The target is a B box-type domain-containing protein from Pyrodictiaceae.

Target sequence: MPKKKKLRLEMLKKSKSLCRVCGMPADYKCKMCGFYFCKQHIGSDKICILCSEALCRLCGKYYAISNCPVCGRIVCDQCSVQITPVVRVCKECYNRLEKPSAWPPQELVRKSSEYRLKLGKLVIELIRQRS

Starting minibinder sequence: QELEELIEAAIDAVERSGAKTDQERYHVALRVLLEVVPDVNARAIRPFMLQFFSEYNYRKWRRQ

Folding the sequences together gives this model.
């Protein structure tokens, strides 16, 4: 018998939680999302791999709230500037932008719309898959 | 339709919660997702949260 399966069954007798990623017994609670994870899917900082992937690419400390339409990185509020209702640019790209008289640049509006469309399609697909 | 309704529910919950930081808003919106779709593919969380914040910040901007 695989030793992982026997250990998993033993842990289920004592634990009420399964790892959200892999389904193995989970002893660690993510301090960001509150779900439980096995040691393989949570870091020593008690942030799970799923929340870690959601962190701002500039600071690594806060949840990202937008894709930057210039560089594509996901960024938090503190590391970005909102320039229209639908466009948020990371501070690195914002400092390098030339600011023409025709503000905001329509390319940034288009790129932001592309991200929103792609993300919406992905959520719909993943909600329908059920895991 | 399902996504629009889910985002609306998350925004309503966040606004009712009194959350003042994006970290707090993230947790409230995530809780809504998981209460409505408890078996959701974990890979949906990041794209859902980016969609949520896109709509949340759009509405916040309009109110100013």
């Amino acid at each position: 018998m695989p030793k992982k399966k026997k250990l998993r069954l033993e842990m289920l007798k004592k634990s009420k939680s399964l790892c959200r990623v892999c389904g193995m017994p989970a002893d660690y609670k993510c301090k960001m999302c509150g779900f439980y994870f096995c040691k393989q899917h949570i870091g020593s900082d008690k942030i799970c791999i799923l929340c870690s992937e959601a962190l701002c690419r500039l600071c690594g400390k806060y949840y990202a709230i937008s894709n930057c339409p210039v560089c594509g990185r996901i960024v938090c509020d503190q590391c970005s500037v909102q320039i229209t209702p639908v466009v948020r640019v990371c501070k690195e790209c914002y400092n390098r932008l030339e600011k023409p008289s025709a503000w905001p640049p329509q390319e940034l509006v288009r790129k932001s719309s592309e991200y929103r469309l792609k993300l919406g399609k992905l959520v719909i697909e993943l909600i329908r898959q059920r895991s | 339709q399902e996504l629009e309704e889910l985002i609306e529910a998350a925004i309503d919950a966040v606004e009712r919660s009194g959350a003042k930081t994006d970290q707090e808003r993230y947790h409230v919106a995530l809780r809504v997702l998981l209460e409505v779709v408890p078996d959701v593919n974990a890979r949906a969380i990041r794209p859902f949260m980016l969609q949520f914040f896109s709509e949340y910040n759009y509405r916040k901007w309009r109110r100013q």

All structures and binding outcomes here were predicted by computation, and none was measured experimentally.

## Candidate 1: D22T+Y26N

In the starting design, the first reference, binder Asp22 lay against target Ile65 near the like-charged Asp77, and Tyr26 touched target Tyr63. Predicted binding was reduced. Thr22 only grazed Ile65, and although Asn26 still met Tyr63, the binder shifted. The smaller side chains may have braced its second helix less well.

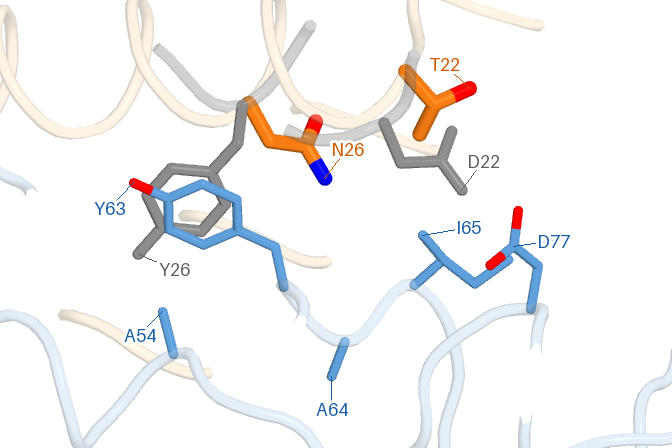
Y26N and D22T near target Tyr63, Ile65 and Asp77, with old side chains gray, new ones orange and target residues blue. Dashes in these pictures mark polar contacts in a single prediction; only those that persist from model to model count as bonds in the text.

## Candidate 2: D22M+F48Y

Binder Asp22, beside target Ile65, was mutated along with Phe48, which rested on target Val123. Predicted binding was unchanged, and the reference stayed. Met22 traded Ile65 for target Asp77, while Tyr48 remained on Val123, suggesting that either aromatic ring fits there.

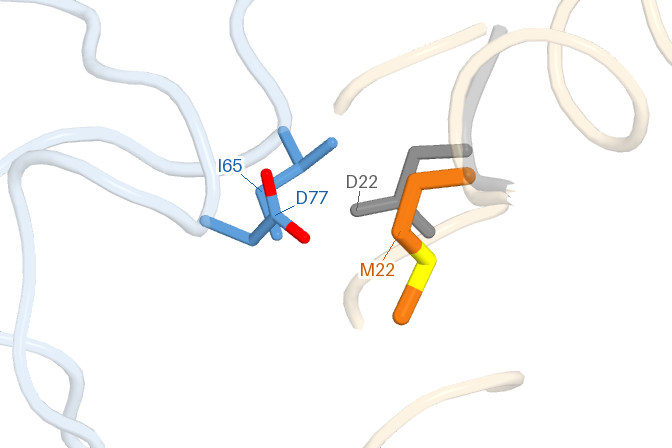
D22M beside target Ile65 and Asp77.

## Candidate 3: N41V+P47V

Asn41, in the binder's loop, touched target Leu126 and hydrogen-bonded to Gln129. Binder Pro47 sat against target Leu119, Leu122 and Val123. The pair was predicted to be severely damaging. Val47 kept those hydrophobic partners, but Val41 made no lasting contact. Losing either a polar loop residue or proline's rigidity could have unsettled the start of the third helix.

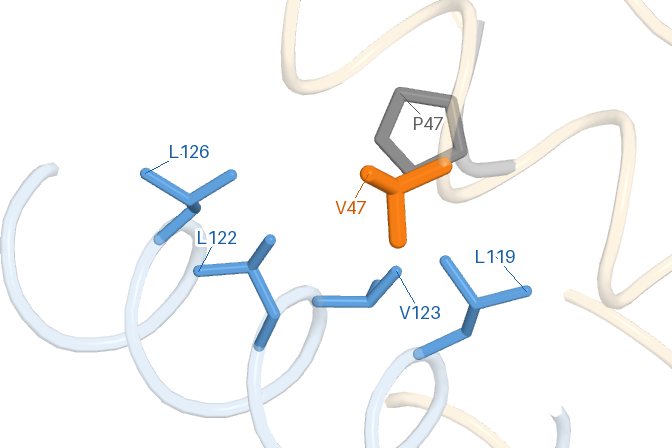
P47V against target Leu119, Leu122, Val123 and Leu126.

## Candidate 4: Q23L+L30F

Binder Gln23 lay on target Tyr62 and Tyr63, whereas binder Leu30 had no stable partner. Predicted binding was sharply reduced. Leu23 kept only Tyr63, and Phe30 reached target Cys33 and Cys51, but binder Asp22 and His27 lost contacts. The added bulk or lost polarity may have displaced the second helix.

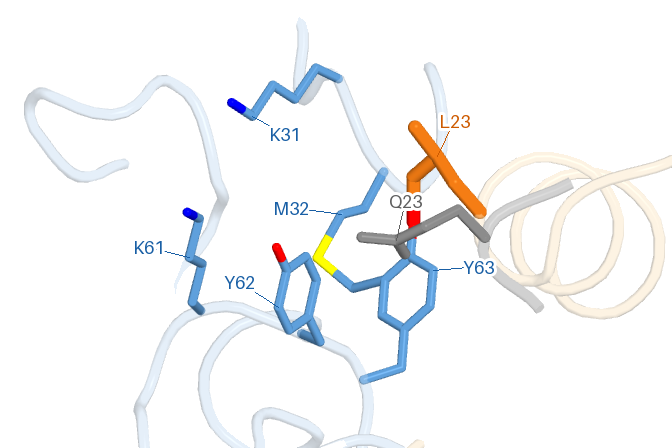
Q23L near target Tyr62 and Tyr63.

## Candidate 5: R46Q+W61Y

Binder Arg46 sat near the like-charged target Arg57, and Trp61 covered target Gln82, Thr84 and Pro85. These mutations reduced predicted binding. Gln46 only brushed its surroundings, and Tyr61 retained just Pro85. The smaller ring's lost coverage probably outweighed any relief from repulsion.

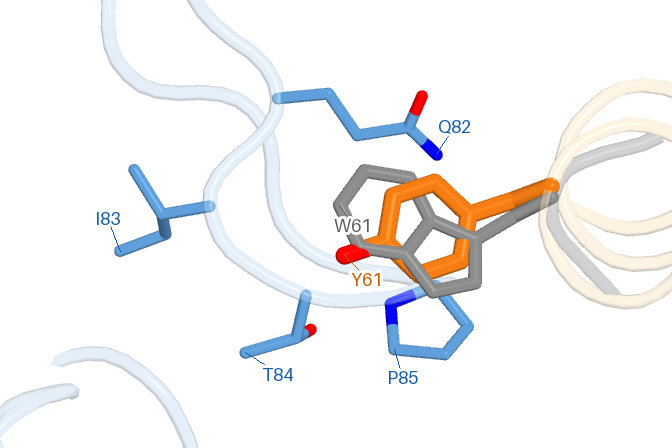
W61Y beside target Gln82, Thr84 and Pro85.

## Candidate 6: D39Y+R43M

Binder Asp39 and Arg43 formed salt bridges with target Arg130 and Glu53, respectively, and Arg43 also touched target Leu126. Replacing them was predicted to be damaging. Tyr39 skimmed Arg130, and Met43 kept only Leu126. Both bridges vanished, though the cost may instead have come from putting hydrophobic groups in charged surroundings.

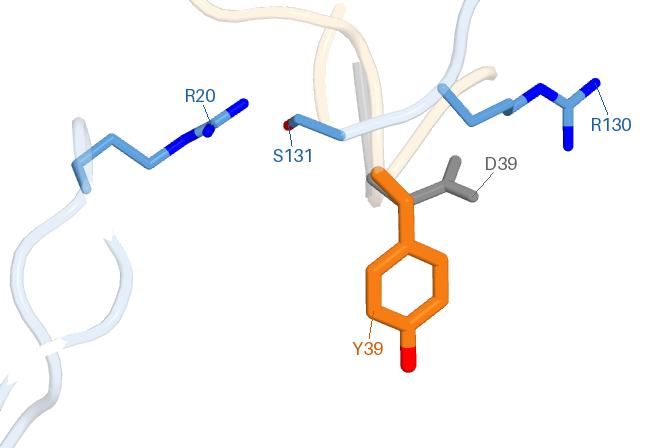
D39Y near target Arg20, Arg130 and Ser131.

## Candidate 7: V37A+F53H

Binder Val37 grazed target Ile127, and Phe53 leaned on target Ile65. Predicted binding fell steeply. Ala37 had no steady partner, and His53 stayed on Ile65, while binder His27, Tyr58 and Trp61 lost contacts. The more polar histidine plausibly suited isoleucine poorly, although neither mutation was tested alone.

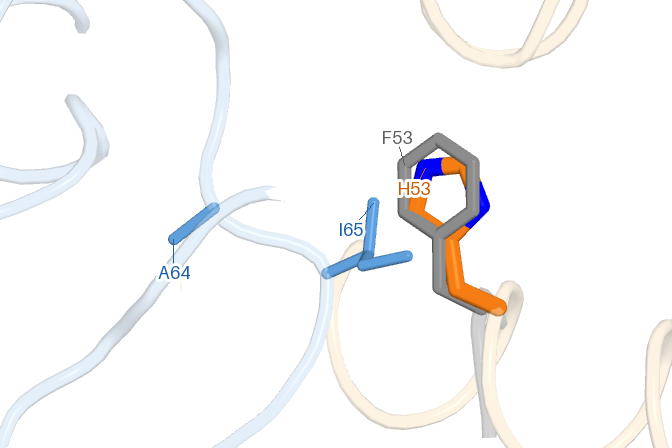
F53H beside target Ala64 and Ile65.

## Candidate 8: Q23N+R43E

Binder Gln23 contacted target Tyr62 and Tyr63, while Arg43 paired with target Glu53 and touched Leu126. Predicted binding improved, and this candidate became the reference. Asn23 lay against Tyr63 and hydrogen-bonded to its backbone, whereas Glu43 hardly reached Leu126. The shorter amide may have fitted better, and the salt bridge was apparently dispensable.

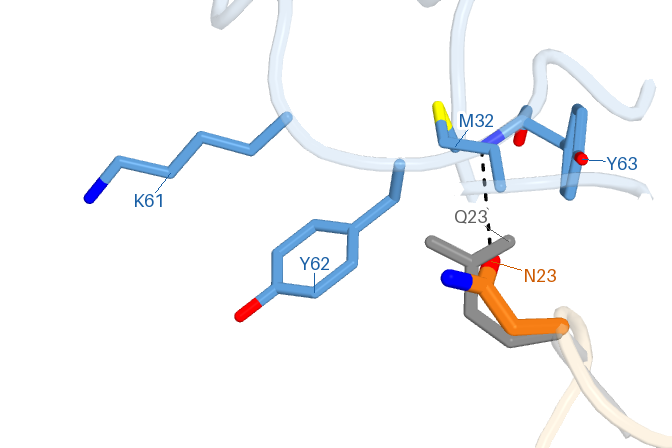
Q23N near target Met32, Tyr62 and Tyr63.

## Candidate 9: Y26H+N41D

In the new reference, binder Tyr26 touched target Tyr63, and Asn41 touched target Leu126. The result was a reduction in predicted binding. Both replacements kept their partners, so the direct contacts do not explain it. Elsewhere, binder His27 and Arg46 lost hydrogen bonds to the target's backbone, suggesting an indirect effect.

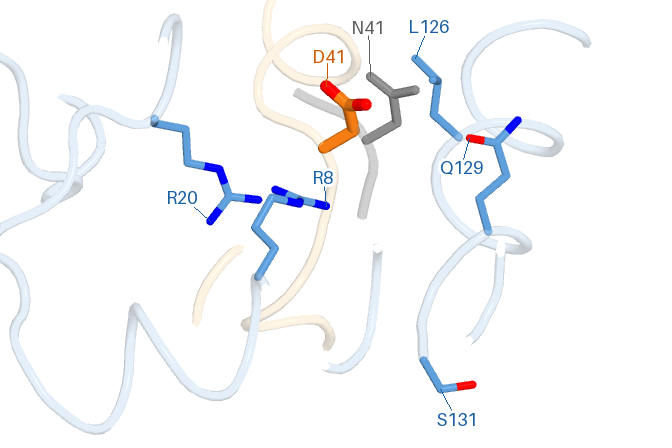
N41D near target Leu126 and Gln129.

## Candidate 10: L34M+A44L

Binder Leu34 rested on target Phe35, and Ala44 on target Leu126. Lengthening both greatly reduced predicted binding. Met34 added contact with target Arg20, and Leu44 with target Val123, but binder Asn23 and His27 lost their hydrogen bonds to target Tyr63. The longer side chains may have levered the second helix out of position.

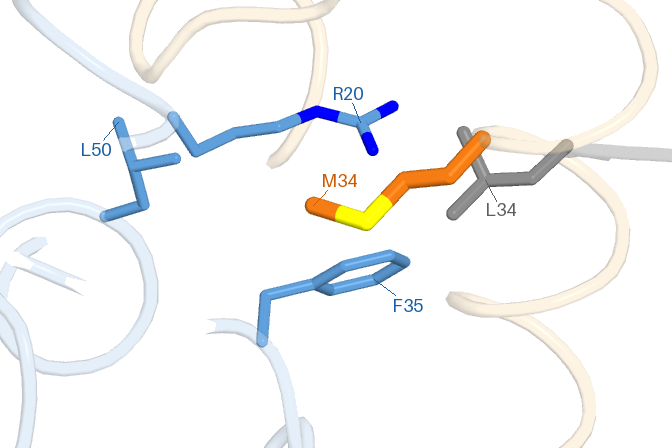
L34M among target Arg20, Phe35 and Leu50.

## Candidate 11: N23F+E43Y

Binder Asn23 hydrogen-bonded to the backbone of target Tyr63, while Glu43 lightly brushed target Leu126. The aromatic replacements were predicted to be damaging. Tyr43 found target Val21 and Leu50, and Phe23 still touched Tyr63. A phenyl ring cannot replace the amide's hydrogen bond, which may account for part of the loss.

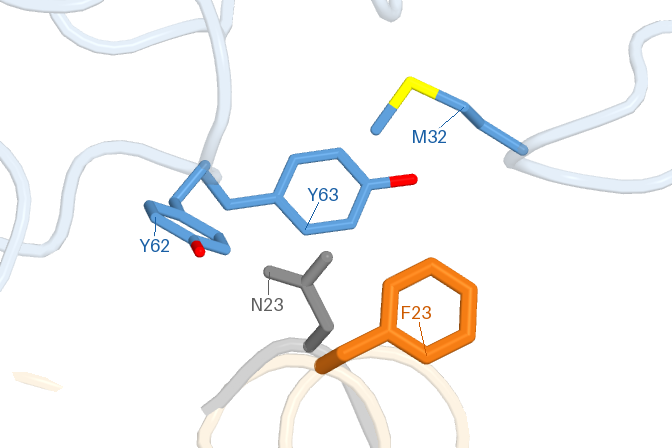
N23F beside target Met32, Tyr62 and Tyr63.

## Candidate 12: L30R+Y58E

In the reference, binder Leu30 touched target Phe35, and Tyr58 lay on target Pro85 and Val86. The pair was predicted to be advantageous and was carried into a new reference. Arg30 met target Cys33, while Glu58 kept both of tyrosine's partners and added a salt bridge to target Arg116. Gaining a charge pair without sacrificing packing is a likely reason, though Arg30 may also have contributed.

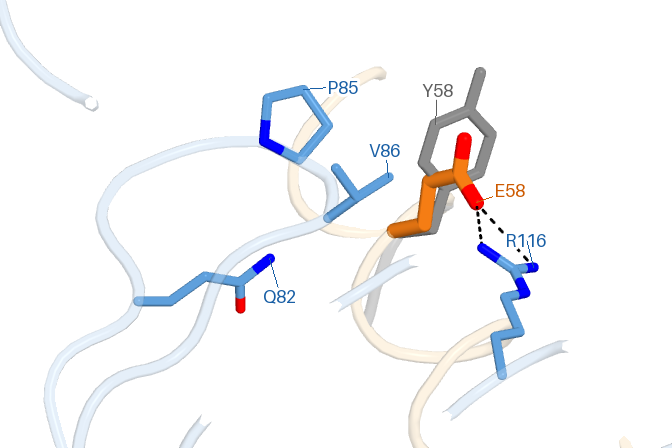
Y58E near target Pro85, Val86 and Arg116.

## Candidate 13: Y26H+N57R

Binder Tyr26 contacted target Tyr63, and the backbone of Asn57 hydrogen-bonded to target Gln82. Predicted binding stayed about level, so neither mutation was kept. His26 held on to Tyr63. Arg57 touched target Ile65 and formed a salt bridge with Asp77, a gain perhaps offset by repulsion from target Arg88.

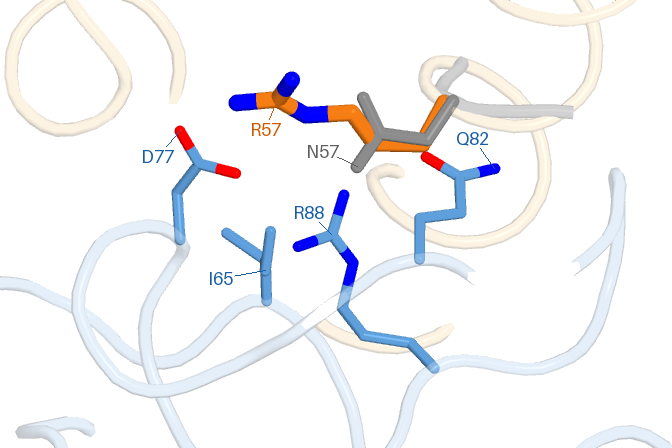
N57R among target Ile65, Asp77, Gln82 and Arg88.

## Candidate 14: N57R+W61A

Binder Asn57 bonded to target Gln82, and Trp61 spanned the target stretch from Gln82 to Pro85. With both mutated, predicted binding was reduced. Arg57 hydrogen-bonded to the backbone of target Ile65 and Pro85, but Ala61 reached only Pro85. Since N57R had been tolerated in the previous candidate, losing the broad tryptophan ring was the likelier cause.

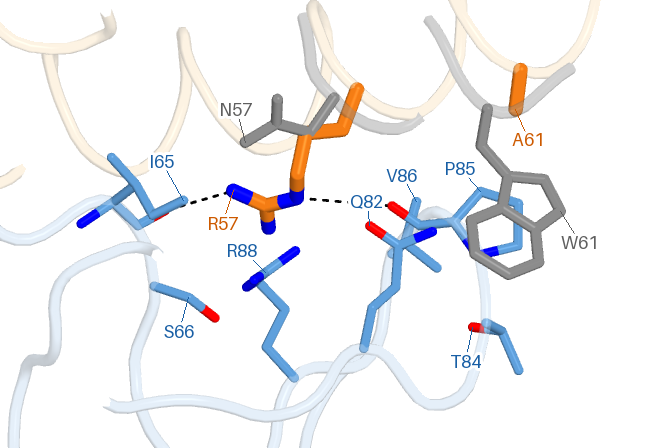
N57R and W61A near target Ile65, Gln82, Pro85 and Arg88.

## Candidate 15: Y26H+S54D

Binder Tyr26 sat against target Tyr63, and Ser54 hydrogen-bonded to target Arg116. The mutations were predicted to be tolerated but were not adopted. His26 preserved the ring contact. Asp54 touched Arg116 without forming a salt bridge, which may be why the added charge brought no benefit.

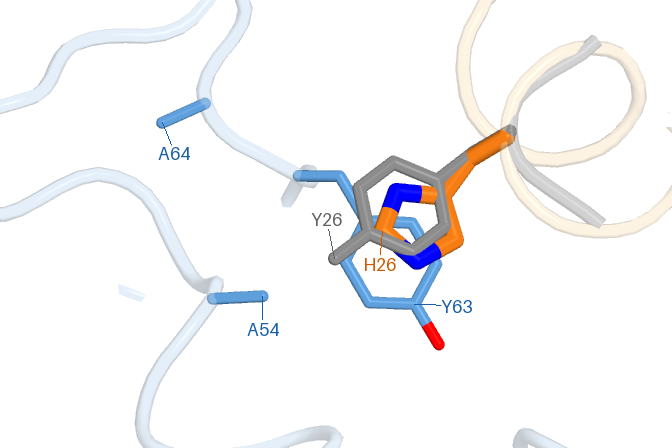
Y26H near target Ala54, Tyr63 and Ala64.

## Candidate 16: P38E+N41I

In the binder's loop, the backbone of Pro38 hydrogen-bonded to target Arg20, and Asn41 engaged target Leu126 and Gln129. Predicted binding was drastically reduced. The binder could not be placed reliably, leaving its new contacts unknown. As in candidate 3, a proline was removed and position 41 became hydrophobic, and either change might have disturbed the loop.

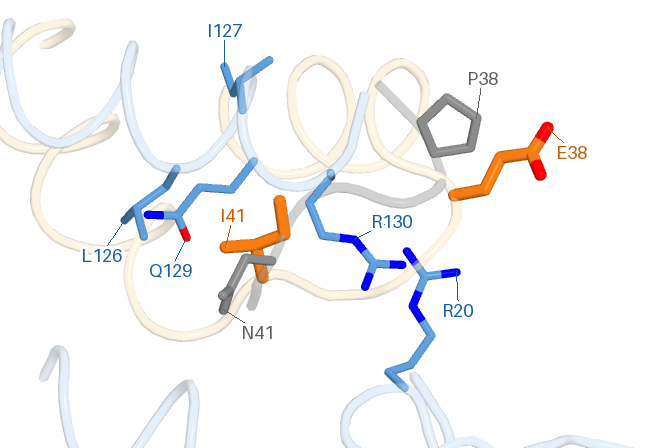
N41I and P38E with target Arg20, Leu126 and Gln129.

## Candidate 17: D39G+N41D

Binder Asp39 lay against target Arg130, while Asn41 touched target Leu126 and bonded to Gln129. Predicted binding was essentially unchanged, and the reference stood. Gly39 scarcely reached Arg130, and Asp41 kept only Leu126. This suggests that a small polar residue at position 41 mattered more than the hydrogen bond itself.

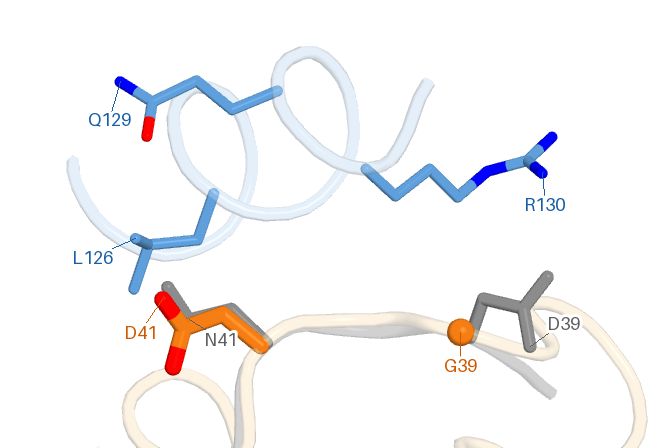
N41D and D39G near target Leu126, Gln129 and Arg130.

## Candidate 18: Y26H+V37E

Binder Tyr26 rested on target Tyr63, and Val37 on target Ile127 and Arg130. This pair was predicted to be tolerated, leaving the reference in place. His26 again met Tyr63, and Glu37 kept Ile127 without pairing with Arg130. Enough packing apparently survived, with no new charge pair to add to it.

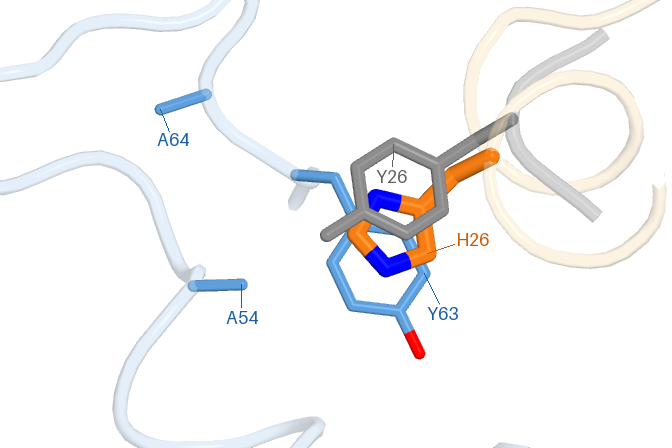
Y26H beside target Tyr63, with Ala54 and Ala64.

## What the predictions favor

The best design was candidate 12, which carried Q23N+L30R+R43E+Y58E. Its interface was confidently modelled, and its predicted binding was improved over the start.

Final sequence: QELEELIEAAIDAVERSGAKTDNERYHVARRVLLEVVPDVNAEAIRPFMLQFFSEYNERKWRRQ

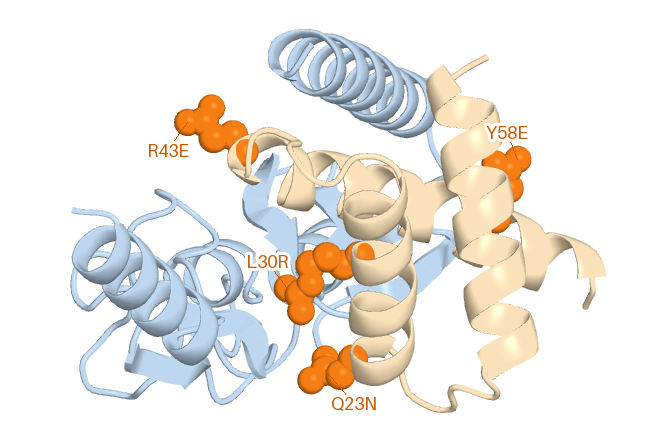
The final complex, with the target pale blue, the binder pale orange and side chains that differ from the start as orange spheres.

Because mutations came in pairs, preferences at single positions remain inferences. The binder's third helix supplied the hydrophobic center: Ala44, Pro47, Phe48, Leu50 and Phe53 covered target Ile65 and the helical face from Leu119 to Leu126. The predictions favor keeping position 44 small, proline at 47, an aromatic ring at 48 and phenylalanine at 53. Farther along, they favor glutamate at 58 facing target Arg116, and tryptophan at 61 across target Gln82 to Pro85.

On the second helix, they favor asparagine at 23 and a ring, tyrosine or histidine, at 26, both against target Tyr63. Arginine at 30 and leucine at 34 suit the patch around target Cys33 and Phe35. In and beside the binder's loop, the preference is for Pro38, a small polar residue at 41 and glutamate at 43.

The predictions argue against hydrophobic replacements at binder positions 23, 41 and 43, removing either proline, and shrinking Trp61. They also disfavor added bulk that wins local contacts at the expense of those elsewhere in the interface.